The target was the copper chaperone PCu(A)C from Gammaproteobacteria.

Target sequence: MRAALLLLAVLLTACGAPEPPLVVGELEITKPMPGRRMSAGYLVLANNTDEPLRITRVESPQFNSVEVHETTITDGVSRMRKLAELTVPAHDSVTLQRGGKHLMLMGPKDLEGAVTLQFFSGGTPILSVNYTFPEEGDQ

Starting minibinder sequence: QFSFDPDEVEQTKDKNGNVTLKVFYDDKEYEAKYSKKGGKLILTELFSKDSKELELLFNEFLYFFQ

Predicted starting complex, target first:
């Protein structure tokens, strides 16, 4: 009985690691067609902190640059503009999706391996995630 | 190496499926027009200096909006 109670107590205390301050879900990166220079990134960013998180820069070693863009449609006109920063409210999330906010990944380099996305607030790295393109049959 | 970082890109479609793209960069506006022919969009007008780099970037934005 005492050994079973200790084992149960250990299981209860090990029921999860602390959540990181920023979590990425539903990550999709479009593979650029041969000869193309741009890919789009779509994802959900969740802020698990008590403070707004301001993402001021995104980088990827597999691309020359990454930018946050927003597409809006007004009176049948589609407009895409660069955002200088992306704010994720405290205990909330922001969705980057088609027809809205998205990553623009420009100047592809070596895409044979994983793509790494590094998110920054000012000069501070806050999250790094990897993405692997689907198999060749998903062209 | 061409580094292209537009402030804004605008797409307008007409009733025939023809496309006008405008790119706003460094307080300047650039424009490309595409006509729908045989289910494809074909570049018909480029209202900027004759630059292959700019044409390629317009084609990238055209592709992205489709």
């Amino acid at each position: 009985m005492r050994a079973a109670l200790l084992l149960l107590a250990v299981l209860l205390t090990a029921c999860g690691a602390p959540e990181p301050p920023l979590v990425v879900g539903e990550l999709e990166i479009t593979k650029p067609m041969p000869g193309r220079r741009m890919s789009a990134g779509y994802l959900v960013l969740a802020n698990n902190t008590d403070e707004p998180l301001r993402i001021t820069r995104v980088e990827s070693p597999q691309f020359n640059s990454v930018e946050v863009h927003e597409t809006t449609i007004t009176d049948g006109v589609s407009r895409m503009r660069k955002l200088a920063e992306l704010t994720v409210p405290a205990h909330d999330s922001v969705t980057l999706q088609r027809g809205g906010k998205h990553l623009m990944l420009m100047g592809p380099k070596d895409l044979e391996g994983a793509v790494t996305l590094q998110f920054f607030s000012g000069g501070t790295p806050i999250l790094s995630v990897n993405y692997t393109f689907p198999e060749e049959g998903d062209q | 190496q061409f580094s292209f970082d537009p402030d804004e890109v605008e797409q307008t479609k007409d009733k025939n499926g023809n496309v006008t793209l405008k790119v706003f960069y460094d307080d300047k506006e650039y424009e490309a027009k595409y006509s729908k022919k045989g289910g494809k969009l074909i570049l018909t007008e480029l209202f900027s200096k004759d630059s292959k780099e700019l044409e390629l970037l317009f084609n990238e934005f055209l592709y992205f909006f489709q």

Every structure and binding outcome described here came from computation rather than experiment.

Following Phe65Tyr, the binder was predicted to bind the target less tightly. Phe65, on the binder's helix, had rested against target Ser78 and Met80, whereas tyrosine only grazed these residues and Arg79. The added hydroxyl may have been hard to accommodate beside the nonpolar methionine, costing the ring its close fit. The starting design remained the baseline.

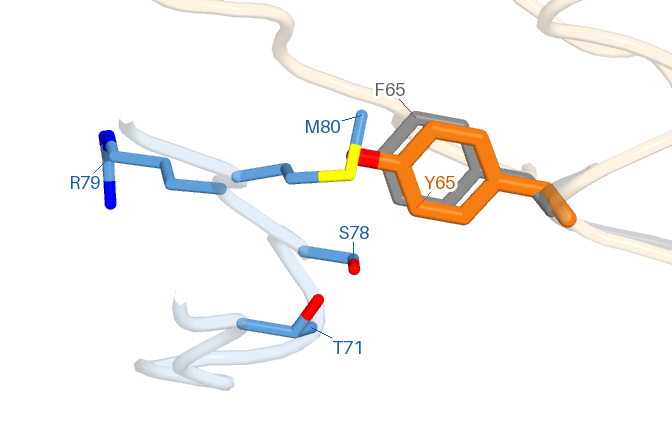
Phe65Tyr near target Ser78, Arg79 and Met80, with the old side chain in gray, the new one in orange and target residues in blue. Here and below, any dashes link polar atoms that lie close in one sampled model; the discussion ignores those that don't recur across predictions.

Upon Tyr63Trp, the modelled complex formed about as readily as before. Both rings lay against Arg36, in a target loop. Aromatic faces pair well with arginine's flat, charged end, but the larger ring found no additional partner, and the baseline kept its tyrosine.

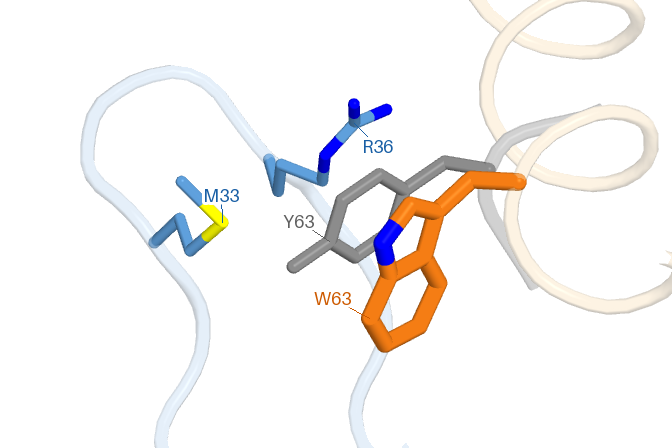
Tyr63Trp beside target Met33 and Arg36.

The prediction for Glu10Asp was that it greatly weakened binding. Aspartate kept this strand position's contacts with target Val77 and Arg79, including the salt bridge to the arginine. However, the pose shifted: binder Val9 lost its backbone hydrogen bond to target Met80, and binder Glu8 lost its salt bridge to Arg79. Aspartate is poorly suited to β-strands, so it may have preserved the charge while disturbing the pairing between binder and target strands.

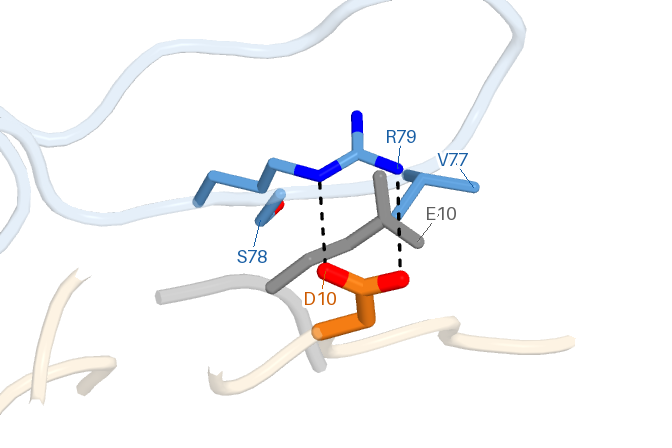
Glu10Asp with target Val77, Ser78 and Arg79.

Given Asp5Ser, the binder was expected to bind the target better. Asp5, in a binder loop, had formed a salt bridge with target Lys82, but also sat close to the like charge of target Glu67. Serine hydrogen-bonded to both. A hydroxyl can donate and accept hydrogen bonds, and removing the repulsion probably outweighed losing the salt bridge. This variant became the baseline.

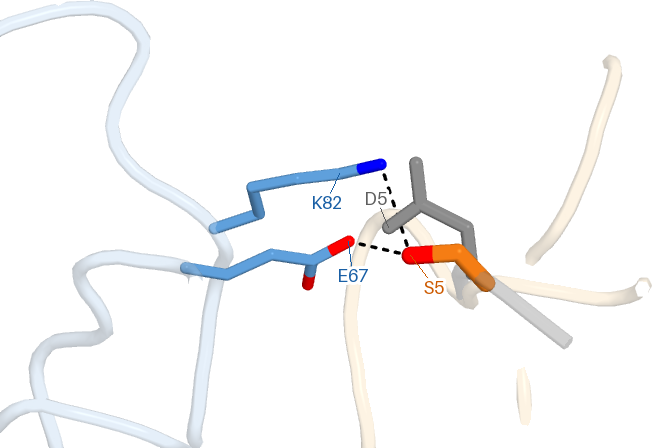
Asp5Ser with target Glu67 and Lys82.

For the Ser5Asn/Glu8Gln/Phe65Gln variant, predicted binding was far weaker than the baseline's. No reliable placement on the target emerged, so the new contacts could not be read. The mutations replaced the hydroxyl serving target Glu67 and Lys82, neutralized a side chain lying against target Arg81, and put a polar amide where a ring had covered Met80. Any of these could have contributed.

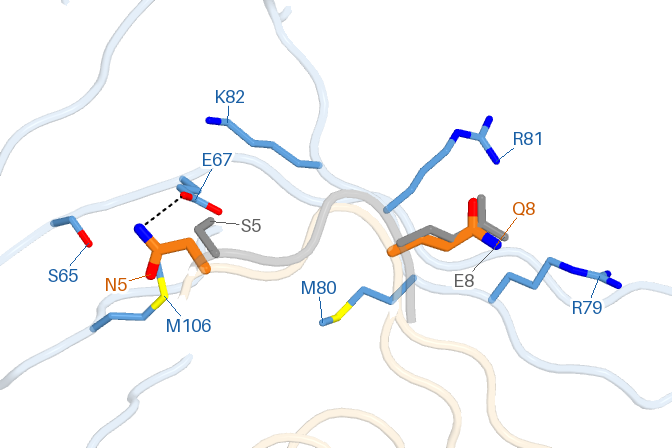
Ser5Asn and Glu8Gln near target Glu67, Arg79, Arg81 and Lys82.

Gln1Ser/Val9Ser/Phe65Tyr, compared with the baseline, produced much looser predicted binding, and the binder's position was uncertain. Gln1 had only brushed target Arg37 and Asn64, but Val9 had paired its backbone with target Met80. Serine can make the same backbone bond, yet favors strands less than valine does. That may have compounded the cost of Phe65Tyr, which was already unfavorable alone.

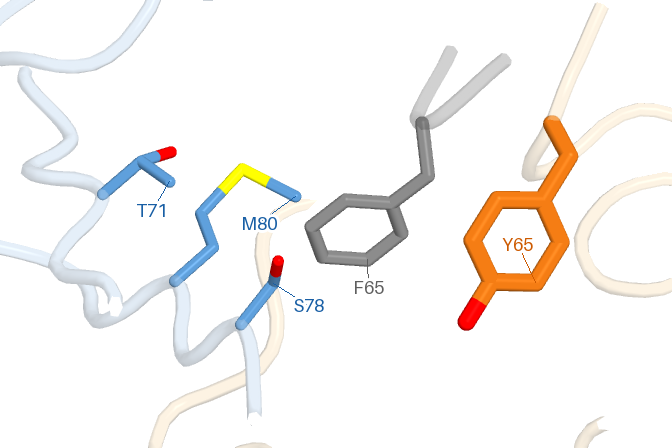
Phe65Tyr near target Thr71, Ser78 and Met80, with the variant laid onto the earlier design's pose.

Following Phe2Tyr/Glu10Ile/Glu60Arg, the binder was predicted to hold the target far less tightly. Glu60, on the helix, had lain along target Arg36, Arg37 and Met38, forming a salt bridge with Arg36 and a hydrogen bond to the backbone of Arg37. Arginine retained only the Met38 contact, plausibly because it brought positive charge to an already positive patch. Tyr2 also let go of target Arg37, and Ile10 kept only a contact with Arg79, without the salt bridge, so the charge reversal could not be blamed alone.

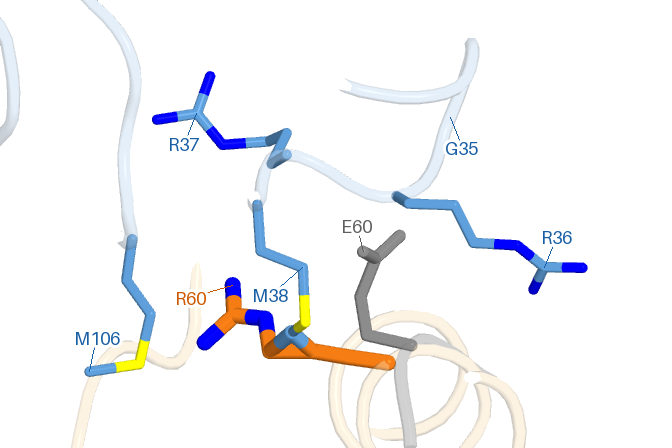
Glu60Arg beside target Arg36, Arg37 and Met38.

Upon Thr12Asn/Glu60Ile/Tyr63Leu, the complex was computed to form much less readily, with no dependable binding arrangement. Thr12 had been only marginally in contact with target Val77. The other mutations removed both the acid and the ring that had engaged target Arg36. Isoleucine's side chain offers neither charge nor hydrogen bonding, which made position 60 a reasonable suspect.

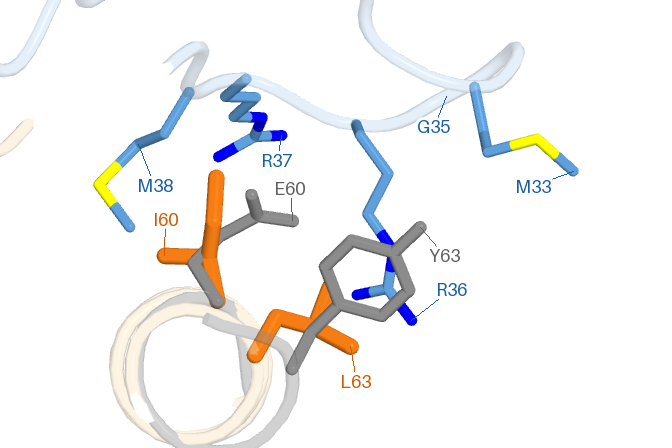
Glu60Ile and Tyr63Leu near target Arg36, Arg37 and Met38, with the variant laid onto the earlier design's pose.

The expectation for Ser5Lys/Gln11Asn/Phe61Leu was a large loss of binding. Lys5 gave up serine's hydrogen bonds and merely skimmed target Ser65 and Glu67. Asn11 preserved the backbone bond to target Ser78. On the helix, Phe61 had spanned target Met38 and Met80, but leucine reached only Met38, and binder Phe65 also slipped off Ser78. Poorer hydrogen bonding and thinner hydrophobic coverage probably both mattered.

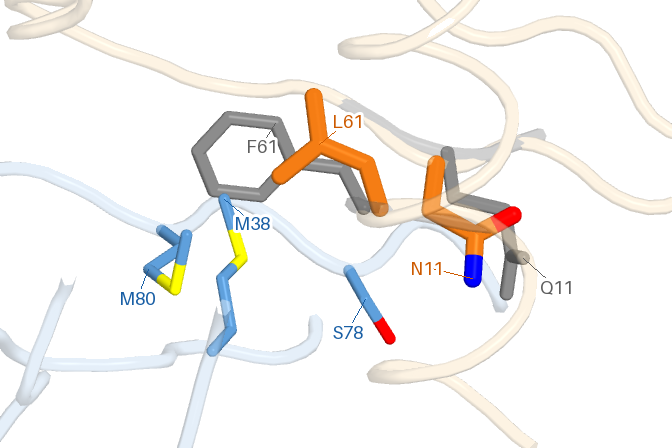
Gln11Asn and Phe61Leu with target Met38, Ser78 and Met80.

With Ser5His/Leu56Met/Phe61Pro, the binder was predicted to bind far worse, and the model could not place it with confidence. Proline removed the ring bridging the target methionines and, lacking a backbone NH, may have distorted the helix. Histidine put a bulkier group where serine had served target Glu67 and Lys82. Leu56 had had little contact to lose, only a light one with target Arg37.

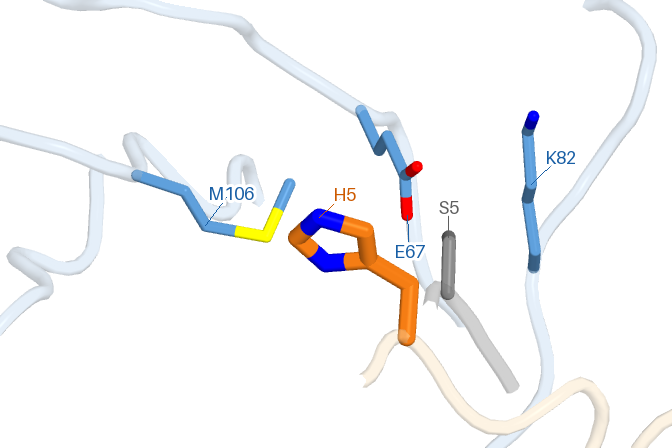
Ser5His near target Glu67, Lys82 and Met106.

The Pro6Glu/Val9His/Glu10Tyr variant showed much weaker computed binding than the baseline, with no trustworthy docked structure. Pro6 had scarcely met target Lys82, although its rigidity may have shaped the binder's loop. Val9 and Glu10 belonged to the strand running alongside target Val77 to Met80. Larger rings might have crowded this pairing, but the cause remained unresolved.

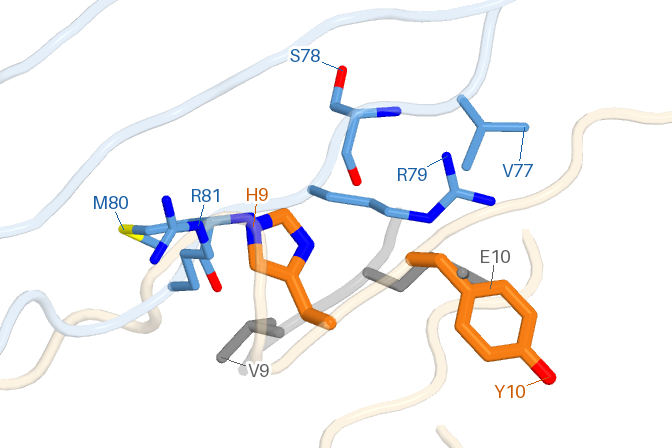
Glu10Tyr and Val9His along target Val77 to Arg81, with the variant laid onto the earlier design's pose.

Phe4Leu, set against the baseline, gave roughly equivalent predicted binding. Phe4, in the binder's loop, had made no consistent contact with the target. Leucine settled against target Arg37 and Met106, while binder Glu8 lost its contact with target Arg81. The gain and loss may have offset each other, and the mutation was not carried forward.

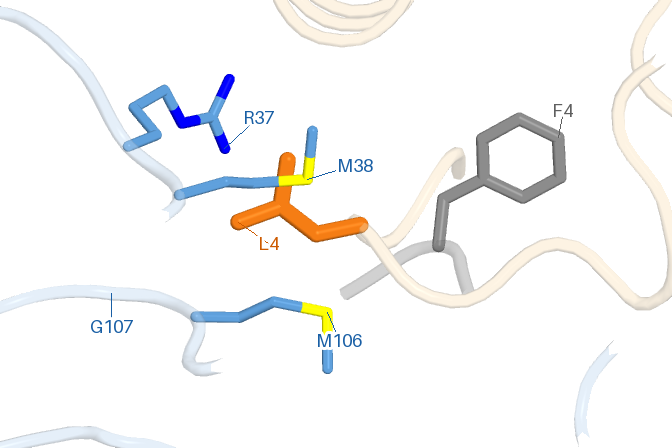
Phe4Leu near target Arg37, Met38 and Met106, with the old binder laid onto the new pose.

Following Leu56Met/Glu60Gln/Phe64Met, the binder was expected to bind much less tightly. Met56 reached target Gly35. Gln60 still lay along target Arg36, Arg37 and Met38, but without the salt bridge or the hydrogen bond to the target backbone. Met64 met the same target residues as Phe64, namely Ala40, Met80, His102 and Met104, though a flexible chain may fill that site less well than a ring. Elsewhere, binder Ser5 and Asp7 lost their hydrogen bonds to target Lys82, and Phe61 lost Met80. Similar neighbors evidently did not guarantee similar interactions.

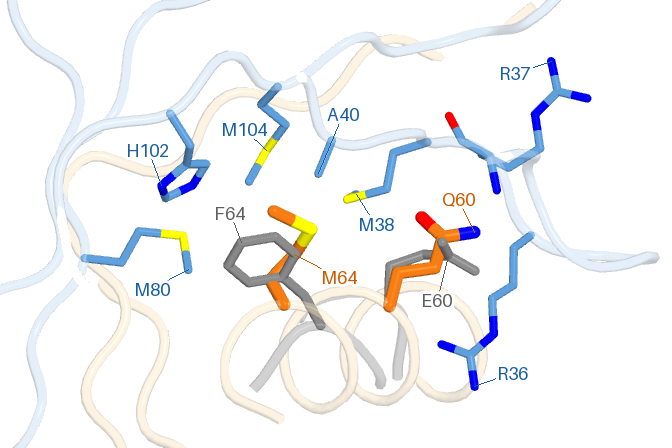
Phe64Met and Glu60Gln with target Arg36, Arg37, Met38, Ala40, Met80, His102 and Met104.

Upon Tyr63Asp, the complex was predicted to form about as readily as the baseline's. Aspartate replaced the ring's contact with target Arg36 by a salt bridge. However, binder Glu60 lost its own salt bridge to that arginine, and Ser5 lost its hydrogen bond to target Lys82. The new acid seemed to take over an existing interaction rather than add one, and Tyr63 stayed.

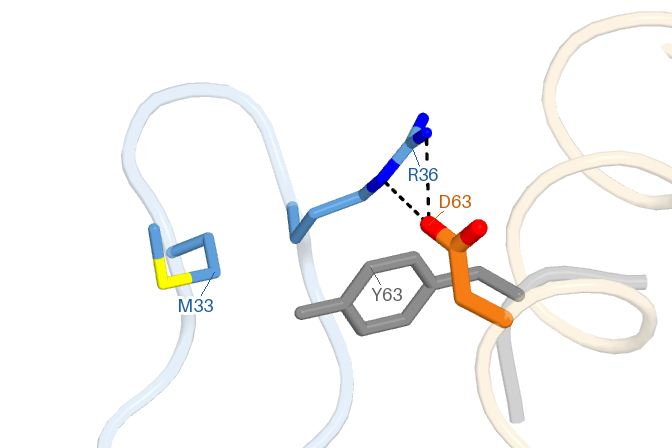
Tyr63Asp beside target Met33 and Arg36.

The forecast for Leu56Asp/Glu60Lys/Phe61Leu was that it sharply weakened binding, and no convincing pose was found. Asp56 offered an acid near target Arg37, but Lys60 put a positive charge where glutamate had paired with target Arg36. Leucine also reduced the hydrophobic surface available to target Met38 and Met80. Repulsion and poorer packing were plausible causes, and any effect of Asp56 could not be separated from them.

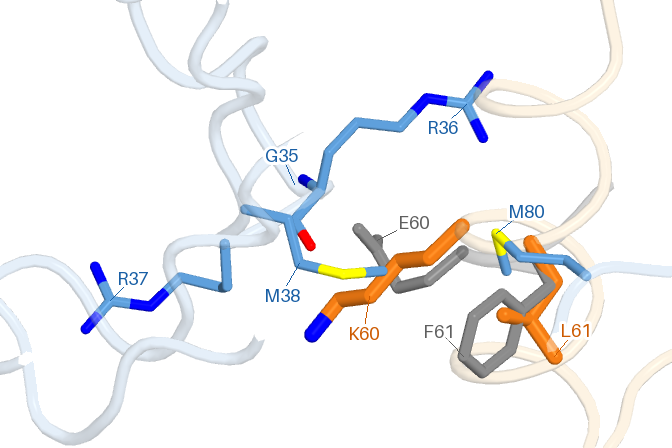
Glu60Lys and Phe61Leu near target Arg36, Arg37, Met38 and Met80.

Given Asp7Gly/Glu10Asp/Phe61Leu, the binder was modelled as binding far worse. Asp7 had formed a backbone hydrogen bond with target Lys82, whereas flexible glycine made only glancing contact. Asp10 kept the salt bridge to target Arg79, as it had when it proved costly alone. Leu61 again reached target Met38 but not Met80. Binder Phe64 also traded Met80 for Met38, and Glu60 lost its salt bridge to Arg36, suggesting that both strand and helix were disturbed.

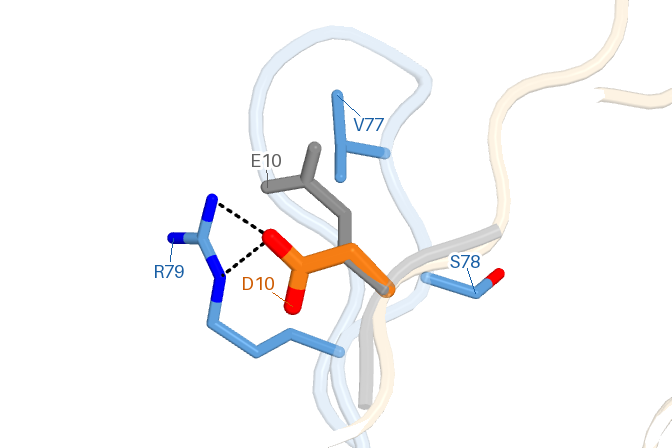
Glu10Asp alongside target Val77, Ser78 and Arg79.

In the Gln11Phe/Asn59Tyr/Phe61Ile variant, predicted binding fell far below the baseline's. Phe11 kept the backbone bond to target Ser78 and added packing there. Tyr59 lay against target Arg36 and hydrogen-bonded to it, where asparagine had hardly reached. Ile61, however, made no lasting target contact, while binder Ser5 lost its bond to Lys82 and Glu10 lost Val77. The new contacts apparently could not make up for these losses, which included the ring spanning Met38 and Met80.

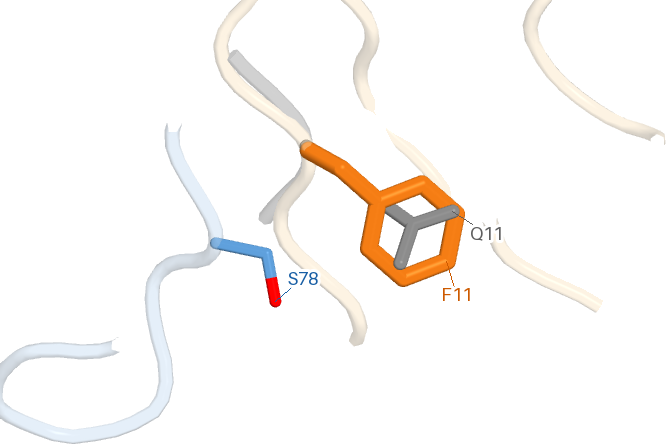
Gln11Phe beside target Ser78.

Glu10Thr, compared with the baseline, produced about the same computed binding. Threonine stayed against target Arg79 but gave up the salt bridge and the Val77 contact, while binder Glu8 came to rest against Arg79. A charge at position 10 therefore appeared dispensable. Threonine's β-branched side chain suits strands, which may explain why it was tolerated when aspartate was not. The baseline was unchanged.

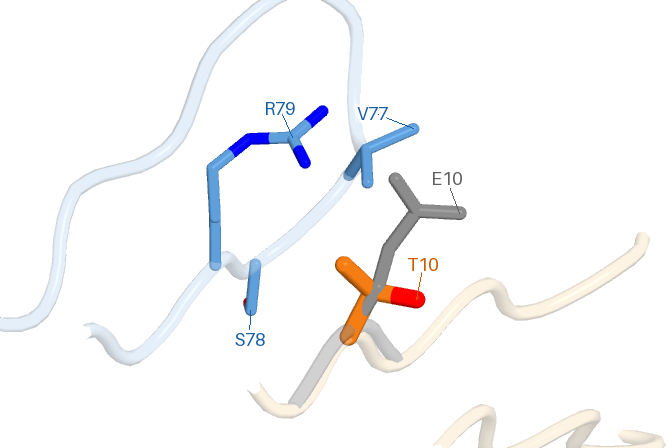
Glu10Thr with target Val77, Ser78 and Arg79.

Following Glu10Thr/Leu56Asp/Phe61Tyr, the binder was predicted to bind the target more tightly. Thr10 lay against target Val77 and Arg79, and Tyr61 preserved the aromatic contact with Met38 and Met80. Where Leu56 had only brushed target Arg37, Asp56 formed a salt bridge, this time with Glu60 still present to engage Arg36. Binder Ser5 also gained a hydrogen bond to Lys82 involving the backbone, and Glu8 leaned against Arg79. The new salt bridge was an appealing explanation, but neither Leu56Asp nor Phe61Tyr was tested alone. All three mutations were kept.

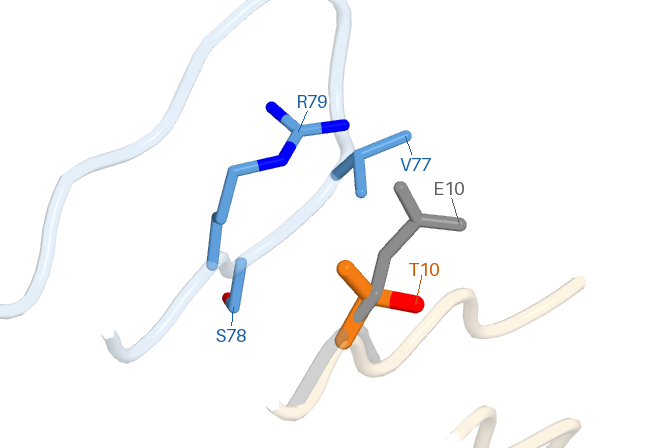
Glu10Thr next to target Val77, Ser78 and Arg79.

The best design overall thus carried Asp5Ser/Glu10Thr/Leu56Asp/Phe61Tyr. It was predicted to bind better than the starting design, with a confidently modelled interface.

Final sequence: QFSFSPDEVTQTKDKNGNVTLKVFYDDKEYEAKYSKKGGKLILTELFSKDSKELEDLFNEYLYFFQ

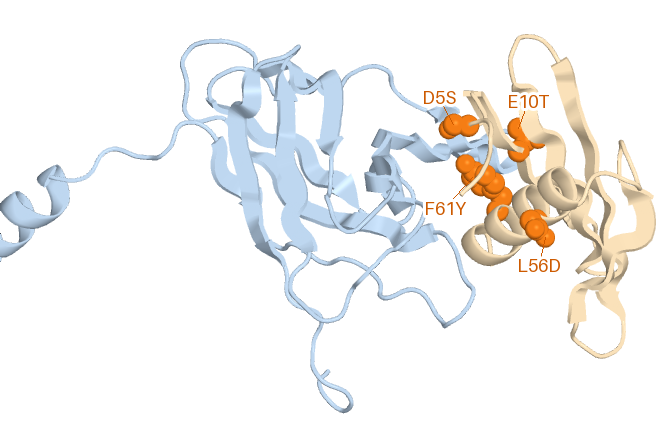
The whole final complex, with the target in pale blue, the binder in pale orange and the side chains that differ from the start as orange spheres.

Taken together, the predictions favored a binder strand whose residues 7, 9 and 11 paired through the backbone with target Lys82, Met80 and Ser78. Position 10 accepted glutamate or threonine but not aspartate, and Glu8 supplied a salt bridge to target Arg79 in the final design. At position 5, between the opposite charges of target Glu67 and Lys82, a small neutral hydroxyl was preferred to an acid.

On the helix, the predictions favored aromatic rings over the target's methionine-rich surface: phenylalanine or tyrosine at 61 against Met38 and Met80, phenylalanine at 64 against Ala40, Met80, His102 and Met104, and phenylalanine rather than tyrosine at 65. They also favored acids facing the target's arginine loop, with Glu60 for Arg36 and probably Asp56 for Arg37, while position 63 tolerated either a ring or an acid. Every variant that removed the acid at 60 or the ring at 61 fared far worse. Although those mutations always came with others, the predictions advised avoiding them, along with substitutions likely to unsettle the paired strand.